# Minibinder substitutions against an archaeal ferredoxin-type protein

The target was the 4Fe-4S ferredoxin-type domain-containing protein from Candidatus Bathyarchaeota archaeon.

Target sequence: MSNRLIFKTRTCEVIIDYDKCIAPKCRFTCVKADRLYGRSILKIADGKPVLAVSMDEASRICNECLACEIHCEWSGGKAVKVVVPL

Starting binder sequence: SLLELEFMRFVANIPYMSFNDALSELDRLAREFIKKGGPMSEKMAAAAARNLIIEFKSQGQADEVTSKIREIYKKYGYSESFISKIIKKFLSQ

Structure prediction before any mutation:
């Protein structure tokens, strides 16, 4: 649990595992996907994807579209997981 | 896959669609996934339902949208327990 970004959304939890993240090699595909389909809650800082907004704001505005996970699966290190606690 | 791109575009576009267009598109995508590789994952099905319920509940159509999601997802083989869980969870949002 040591090297991860974890944040809540309205109905999910998003986890970015920096041990699996291959940024910048993927050209930050999760950040780009979030801009195209999401609400621009991710940004690039220090060579890795991080929150562009507070955790409280991310939880309110994230549309849970899964685009960050899907793109990281396609073109990244499979580091982004969206967990749906049902 | 091209269907996953269509899915992400659909979810992003729900706030700009009429009720009939949005639910028809959900039905079409669910059908296309089955035809081309297998049903949308439960995670994807939940993401679509969440966005539809939040949008159309805000327009006073909570009963209509949940009824239609239940109808569509039953048709495409999602379990009643899964469907009921996601509807209950997202109506409270």
């Amino acid at each position: 649990m040591s090297n991860r970004l974890i944040f809540k959304t309205r109905t999910c939890e998003v986890i970015i595992d920096y041990d699996k993240c291959i940024a910048p090699k993927c050209r930050f595909t999760c950040v780009k996907a979030d801009r195209l389909y999401g609400r621009s809650i991710l940004k690039i800082a220090d060579g890795k994807p991080v929150l562009a907004v507070s955790m409280d704001e991310a939880s309110r505005i994230c549309n849970e579209c899964l685009a960050c996970e899907i793109h990281c699966e396609w073109s990244g290190g499979k580091a982004v997981k969206v967990v749906v606690p049902l | 896959s091209l269907l996953e791109l269509e899915f992400m575009r659909f979810v992003a576009n729900i706030p700009y669609m009429s009720f009939n267009d949005a639910l028809s598109e959900l039905d079409r995508l669910a059908r296309e996934f089955i035809k081309k590789g297998g049903p949308m994952s439960e995670k994807m099905a939940a993401a679509a339902a969440r966005n539809l319920i939040i949008e159309f509940k805000s327009q006073g159509q909570a009963d209509e949208v949940t009824s239609k999601i239940r109808e569509i997802y039953k048709k495409y083989g999602y379990s009643e327990s899964f469907i009921s869980k996601i509807i209950k969870k997202f109506l409270s949002q």

All structures and binding outcomes here were computed predictions, not measurements.

## 1. Positions 8, 51 and 90

Per the model, substituting M to L at position 8, N to E at position 51 and F to H at position 90 probably lowered affinity. In helix 1, binder L8 kept methionine's packing against target Y37, A67 and I70 but fell short of H71 and W74. Binder E51, in helix 3, lost asparagine's hydrogen bond to the target N63 backbone, while H90 still met target T11. The starting design remained the baseline.

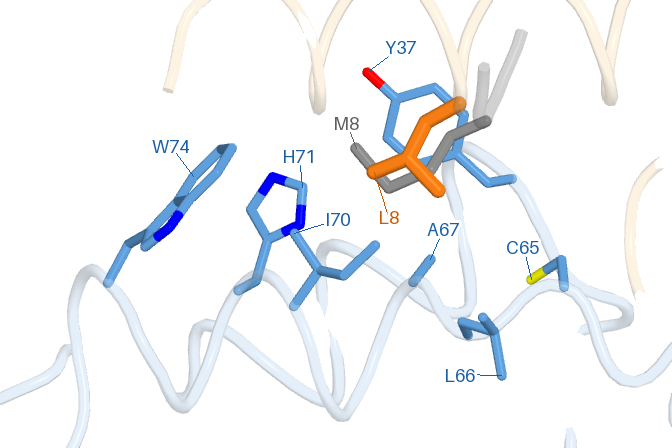
M to L at binder position 8 near target Y37, I70, H71 and W74, with the old side chain gray, the new one orange and target residues blue. In every panel, a dashed line is a polar contact in that particular model; some don't hold up in repeat predictions, and the text doesn't count them.

## 2. Positions 5, 54 and 85

With L to R at position 5, I to F at position 54 and K to R at position 85, the candidate's predicted grip was tighter. Binder F54, in helix 3, lay against target R10, which isoleucine had only grazed; aromatic rings often pair well with arginine. Binder R5 and R85 preserved packing on target W74 and L86, respectively. No substitution was isolated, and all three entered the baseline.

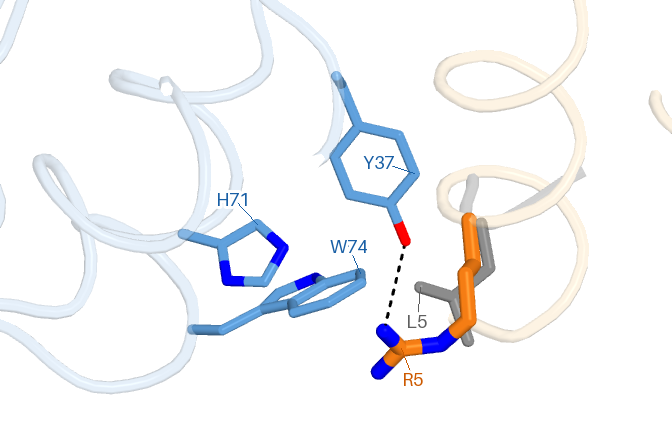
L to R at binder position 5, with target Y37, H71 and W74.

## 3. Positions 43, 85 and 89

When K to P at position 43, R to G at position 85 and K to H at position 89 were introduced, predicted binding weakened greatly, and the binder could not be placed reliably. Binder K43 had formed a salt bridge with target E69, hydrogen-bonded to the V82 backbone and packed against L66 and V84. Proline could supply neither polar interaction and may have distorted helix 3. In helix 5, binder R85 had touched target L86, and K89 had bonded to the target P85 backbone, so those substitutions may also have contributed. The baseline stood.

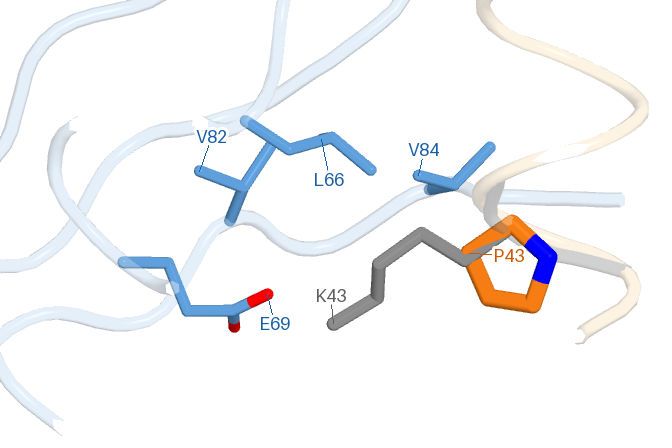
K to P at binder position 43, overlaid on the earlier pose beside target L66, E69, V82 and V84.

## 4. Positions 8, 20 and 23

The sequence containing M to L at position 8, N to S at position 20 and L to M at position 23 was predicted to bind about as tightly as the baseline, which was retained. Binder L8 again missed target H71 and W74, and the other two positions, in helix 2, made no lasting target contact. Leucine thus seemed tolerated, pointing to position 51 or 90 as the likelier liability in candidate 1.

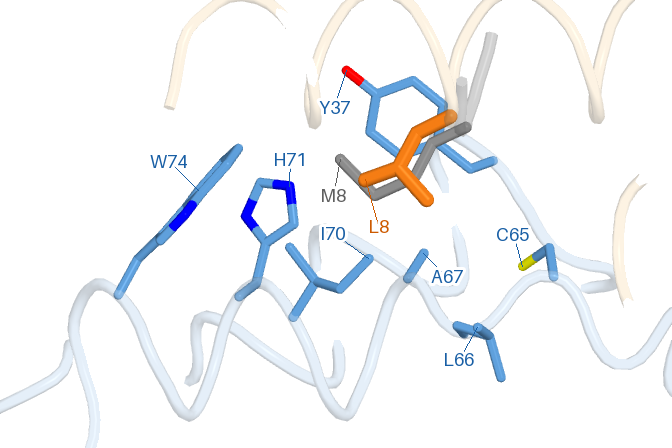
M to L at binder position 8, among target Y37, A67, I70, H71 and W74.

## 5. Positions 12, 44 and 50

Substituting A to G at position 12, M to H at position 44 and R to K at position 50 reduced modelled affinity. Binder K50 preserved the salt bridge to target E64 and added a hydrogen bond to T11, and binder H44 gained packing on target L66. Binder G12, however, largely lost alanine's contact with target Y37. That loss, or glycine's poor helix propensity, may have outweighed the gains. The baseline was kept.

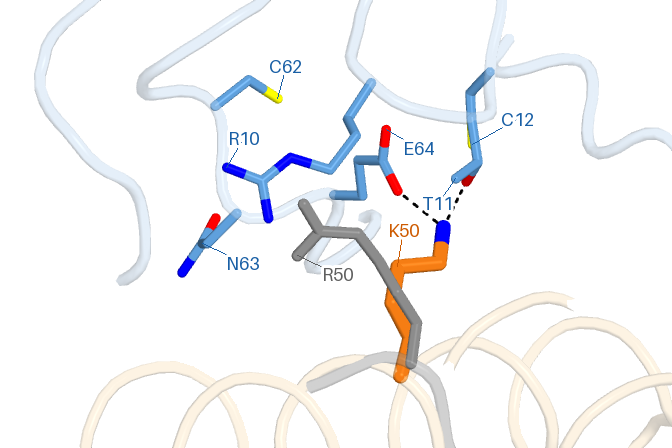
R to K at binder position 50, near target R10, T11, N63 and E64.

## 6. Positions 4, 7 and 9

With E to L at position 4, F to L at position 7 and R to Q at position 9, the predicted grip was neither appreciably tighter nor looser. Binder L4 still packed on target W74 but gave up glutamate's hydrogen bond to it and its contact with I70, suggesting that these were dispensable here. Binder F7 and R9, also in helix 1, had only skimmed the target. The baseline was unchanged.

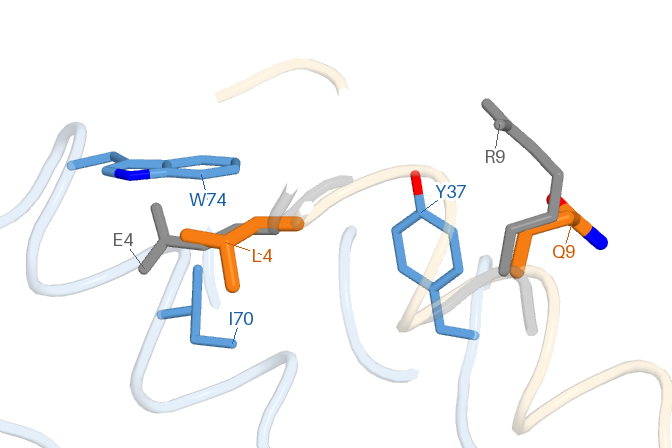
E to L at binder position 4 and R to Q at position 9, with target Y37, I70 and W74.

## 7. Positions 4 and 8

Once E to H at position 4 and M to A at position 8 were introduced, binding was predicted to weaken sharply. Binder H4 touched target I70 but not W74, and A8 reached only target Y37 and A67. Since leucine had been tolerated at each position, alanine may have been too small for this largely nonpolar patch, or losing W74 from both positions together may have been costly. The candidate was discarded.

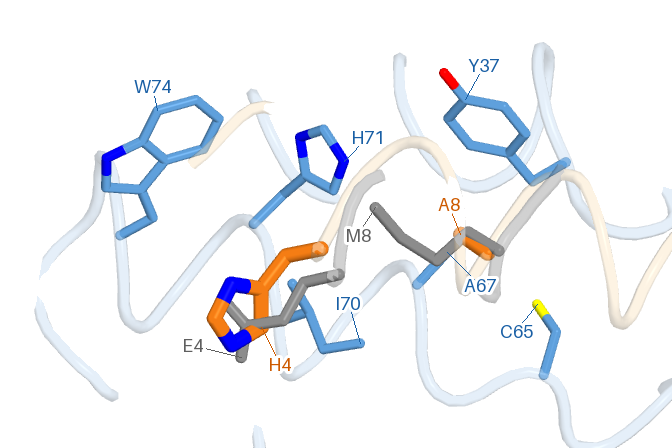
M to A at binder position 8 and E to H at position 4, facing target Y37, A67, I70 and W74.

## 8. Positions 4, 5 and 43

The sequence containing E to W at position 4, R to Q at position 5 and K to F at position 43 bound far more loosely in the model, which found no dependable arrangement for the complex. Binder E4 and R5 had both contacted target W74, and phenylalanine could not reproduce the bonds from binder K43 to target E69 and V82. The resemblance to candidate 3 implicated the lysine without isolating it. The baseline stood.

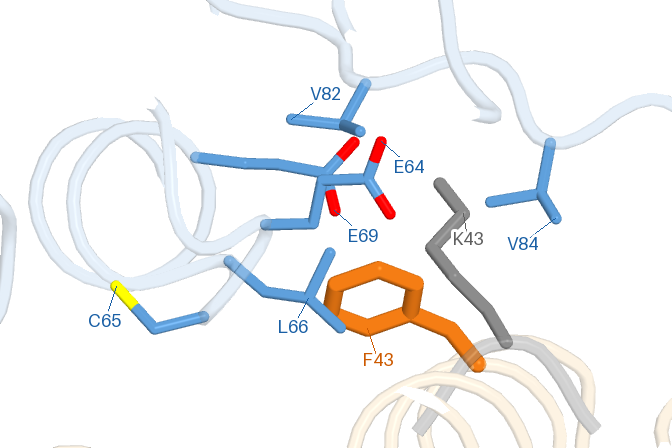
K to F at binder position 43, overlaid on the earlier pose near target L66, E69, V82 and V84.

## 9. Positions 54 and 90

According to the model, F to M at position 54 with F to M at position 90 probably lowered affinity. Binder M54 made no sustained contact where the ring had met target R10, whereas M90, in helix 5, still touched target T11. This was consistent with a useful aromatic contact at 54, although a cost at 90 could not be excluded. Both phenylalanines stayed in the baseline.

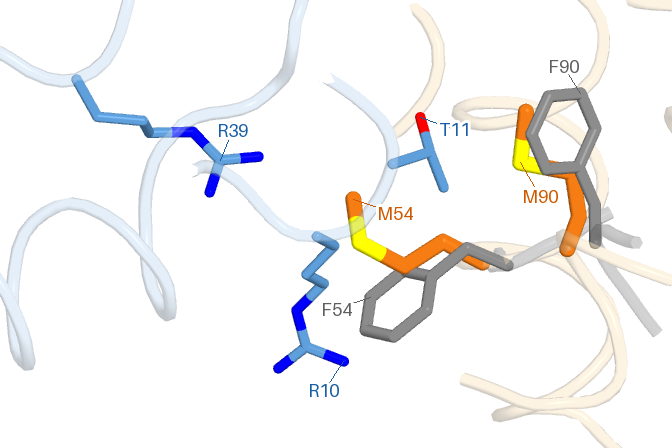
F to M at binder positions 54 and 90, with target R10, T11 and R39.

## 10. Positions 46, 61 and 89

With A to I at position 46, Q to R at position 61 and K to F at position 89, the computed grip was tighter. Alanine had scarcely reached target L86, but binder I46, in helix 3, packed against target V84, P85 and L86. Binder F89 exchanged lysine's hydrogen bond to the target P85 backbone for packing on T11, P85 and L86, while binder R61 stayed clear of the interface. Better coverage of the target's hydrophobic C-terminal loop was a plausible explanation. This candidate became the baseline.

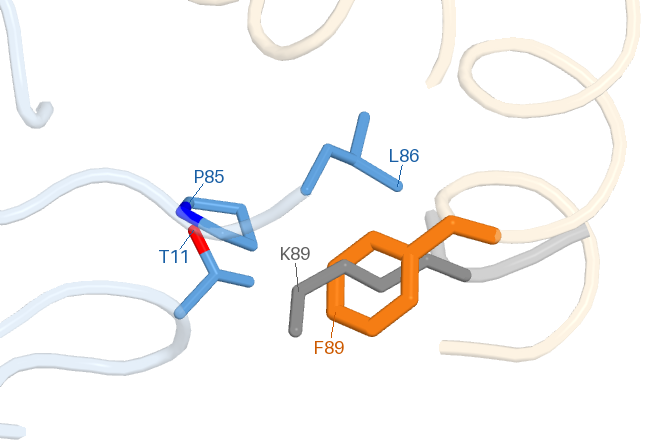
K to F at binder position 89, beside target T11, P85 and L86.

## 11. Positions 36 and 41

When K to S at position 36 and S to A at position 41 were introduced, predicted binding improved. Neither position, in helices 2 and 3 respectively, had steady target contact before or after, so direct contacts did not explain the result. Elsewhere, binder F7 settled against target C65 and L66, and binder V11 reached target N63, while some other contacts lapsed, possibly reflecting a small repositioning. Both substitutions were carried forward.

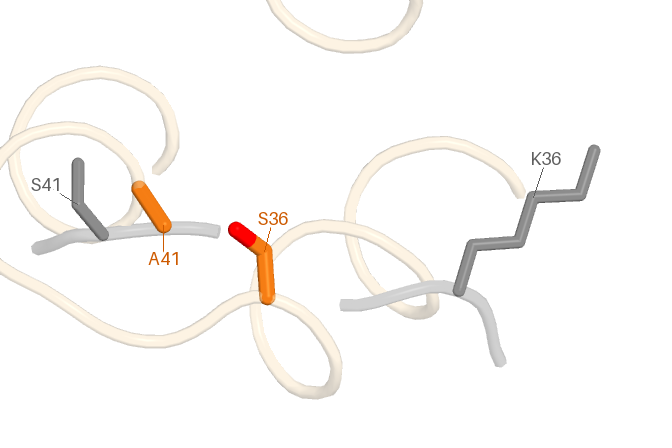
K to S at binder position 36 and S to A at position 41, with the old binder overlaid on the new pose and no target residue close enough to draw.

## 12. Positions 5, 46 and 86

The sequence containing R to Y at position 5, I to G at position 46 and I to L at position 86 was predicted to bind more loosely. Binder Y5 maintained packing on target W74, and binder position 86 had been peripheral. Binder G46 lost isoleucine's contacts with target V84 and L86 and may have destabilized helix 3, making it the likeliest cause. The baseline was retained.

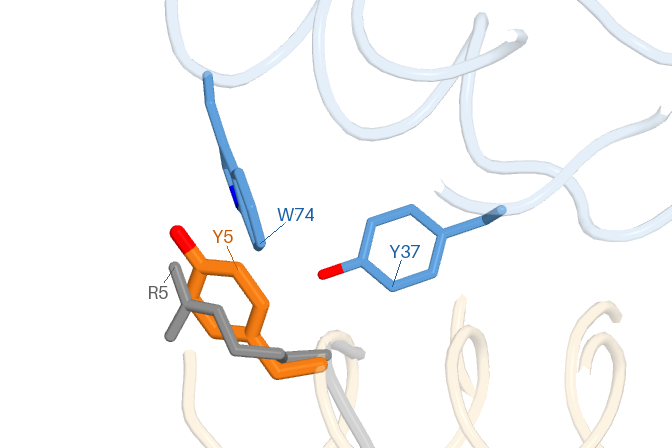
R to Y at binder position 5, with target Y37 and W74.

## 13. Positions 11 and 40

Substituting V to Y at position 11 and M to Y at position 40 lowered modelled affinity. Binder Y11 extended valine's packing on target N63 and C65 to E64 and hydrogen-bonded to the loop backbone. Binder Y40 kept contact with target E69 but traded I70 for E73. Binder I46 meanwhile lost target V84 and L86, suggesting that the bulkier rings shifted the binder at the expense of hydrophobic packing. The baseline stood.

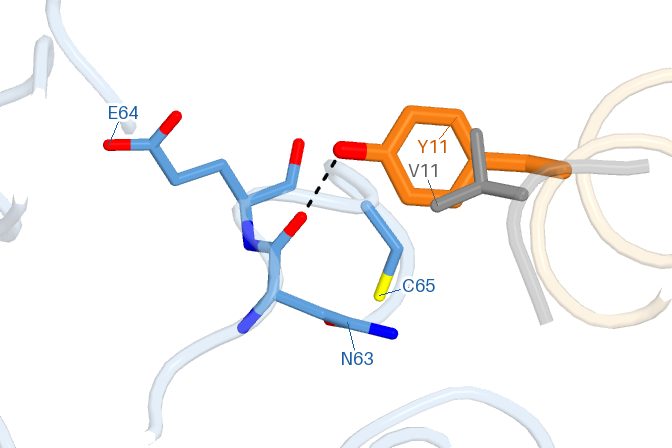
V to Y at binder position 11, against target N63, E64 and C65.

## 14. Positions 9 and 43

With R to P at position 9 and K to R at position 43, the predicted grip was looser. Binder R43 preserved the salt bridge to target E69 and the hydrogen bond to the V82 backbone but no longer packed on V84. Binder P9 pressed more closely on target Y37, yet proline may have disrupted helix 1, where F7 and V11 both lost contacts. Either substitution could have been responsible, and neither was kept.

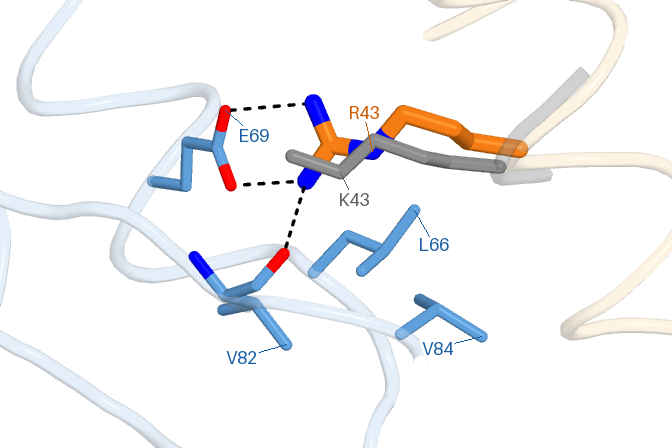
K to R at binder position 43, with target L66, E69, V82 and V84.

## 15. Positions 11, 44 and 89

After V to A at position 11, M to T at position 44 and F to L at position 89 were introduced, predicted binding weakened markedly. Binder A11 retained target C65 but lost N63, and L89 touched target P85 and L86 but lost T11. Binder position 44 remained marginal, although nearby M40 withdrew from target E69 and I70. Smaller side chains may have loosened several patches at once. The baseline was unchanged.

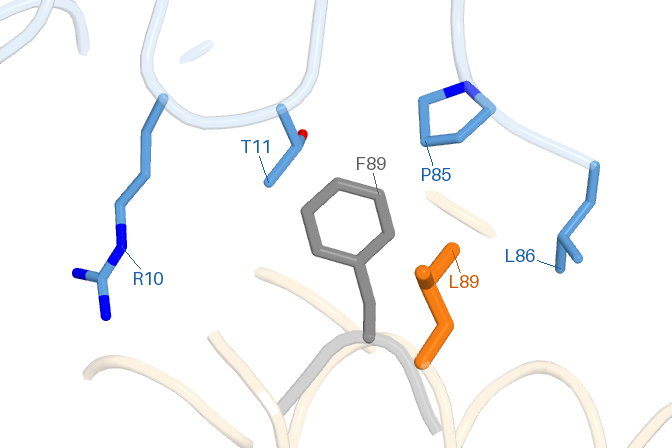
F to L at binder position 89, near target R10, T11, P85 and L86.

## 16. Positions 4, 7 and 46

The sequence containing E to L at position 4, F to D at position 7 and I to W at position 46 bound much more loosely in the model and was set aside. Binder L4, tolerated earlier, packed on target I70 and W74. Binder D7 lost the ring's contacts with target C65 and L66, plausibly because a carboxylate suited that nonpolar surface poorly. Binder W46 covered target V84, P85 and L86, but binder R50 and R85 lost their hydrogen bonds to that loop's backbone, suggesting crowding.

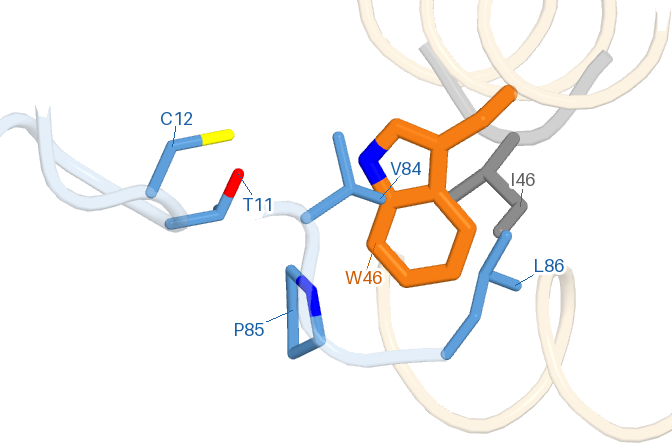
I to W at binder position 46, near target T11, V84, P85 and L86.

## What the predictions favored

Candidate 11 was the best design, with a confidently modelled interface and far better predicted binding than the start. It combined the substitutions from candidates 2, 10 and 11.

Final binder sequence: SLLEREFMRFVANIPYMSFNDALSELDRLAREFIKSGGPMAEKMAIAAARNLIFEFKSQGRADEVTSKIREIYKKYGYSESFISRIIKFFLSQ

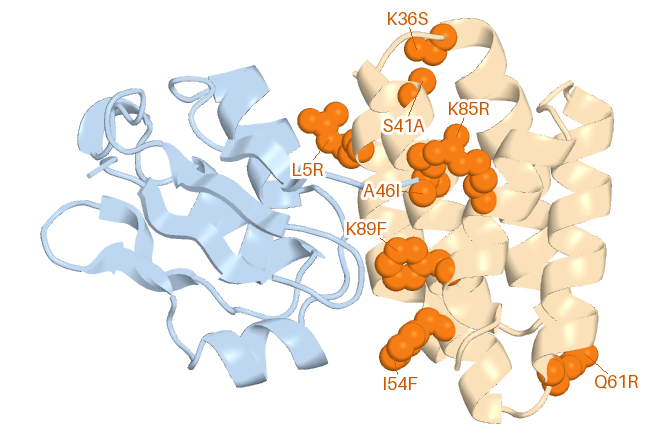
The whole final complex, with the target pale blue, the binder pale orange and side chains differing from the start as orange spheres.

Because substitutions came in groups, individual preferences were inferences. In helix 1, the predictions favored a sizeable hydrophobic residue at binder position 8, methionine or leucine, against target Y37, A67 and I70. Binder F7 and the compact V11 covered the target loop around C65, and A12 met target Y37. Binder positions 4 and 5 flanked target W74, with leucine tolerated at 4.

In helix 3, the predictions favored lysine at binder position 43, pairing with target E69 and the V82 backbone, and an aromatic ring at 54 against target R10. Binder M40 packed on target E69 and I70, and N51 supplied hydrogen bonds to target R10 and the N63 backbone. The target's C-terminal loop was best served by hydrophobic binder residues I46, F82 and F89, with R50 and R85 bonding to its backbone.

The predictions disfavored candidates with glycine or proline in the contacting helices, a replacement for K43 or F90, acidic residues at 7 or 51, smaller side chains such as alanine at 8 or 11 and leucine at 89, or bulky rings at 11, 40 or 46.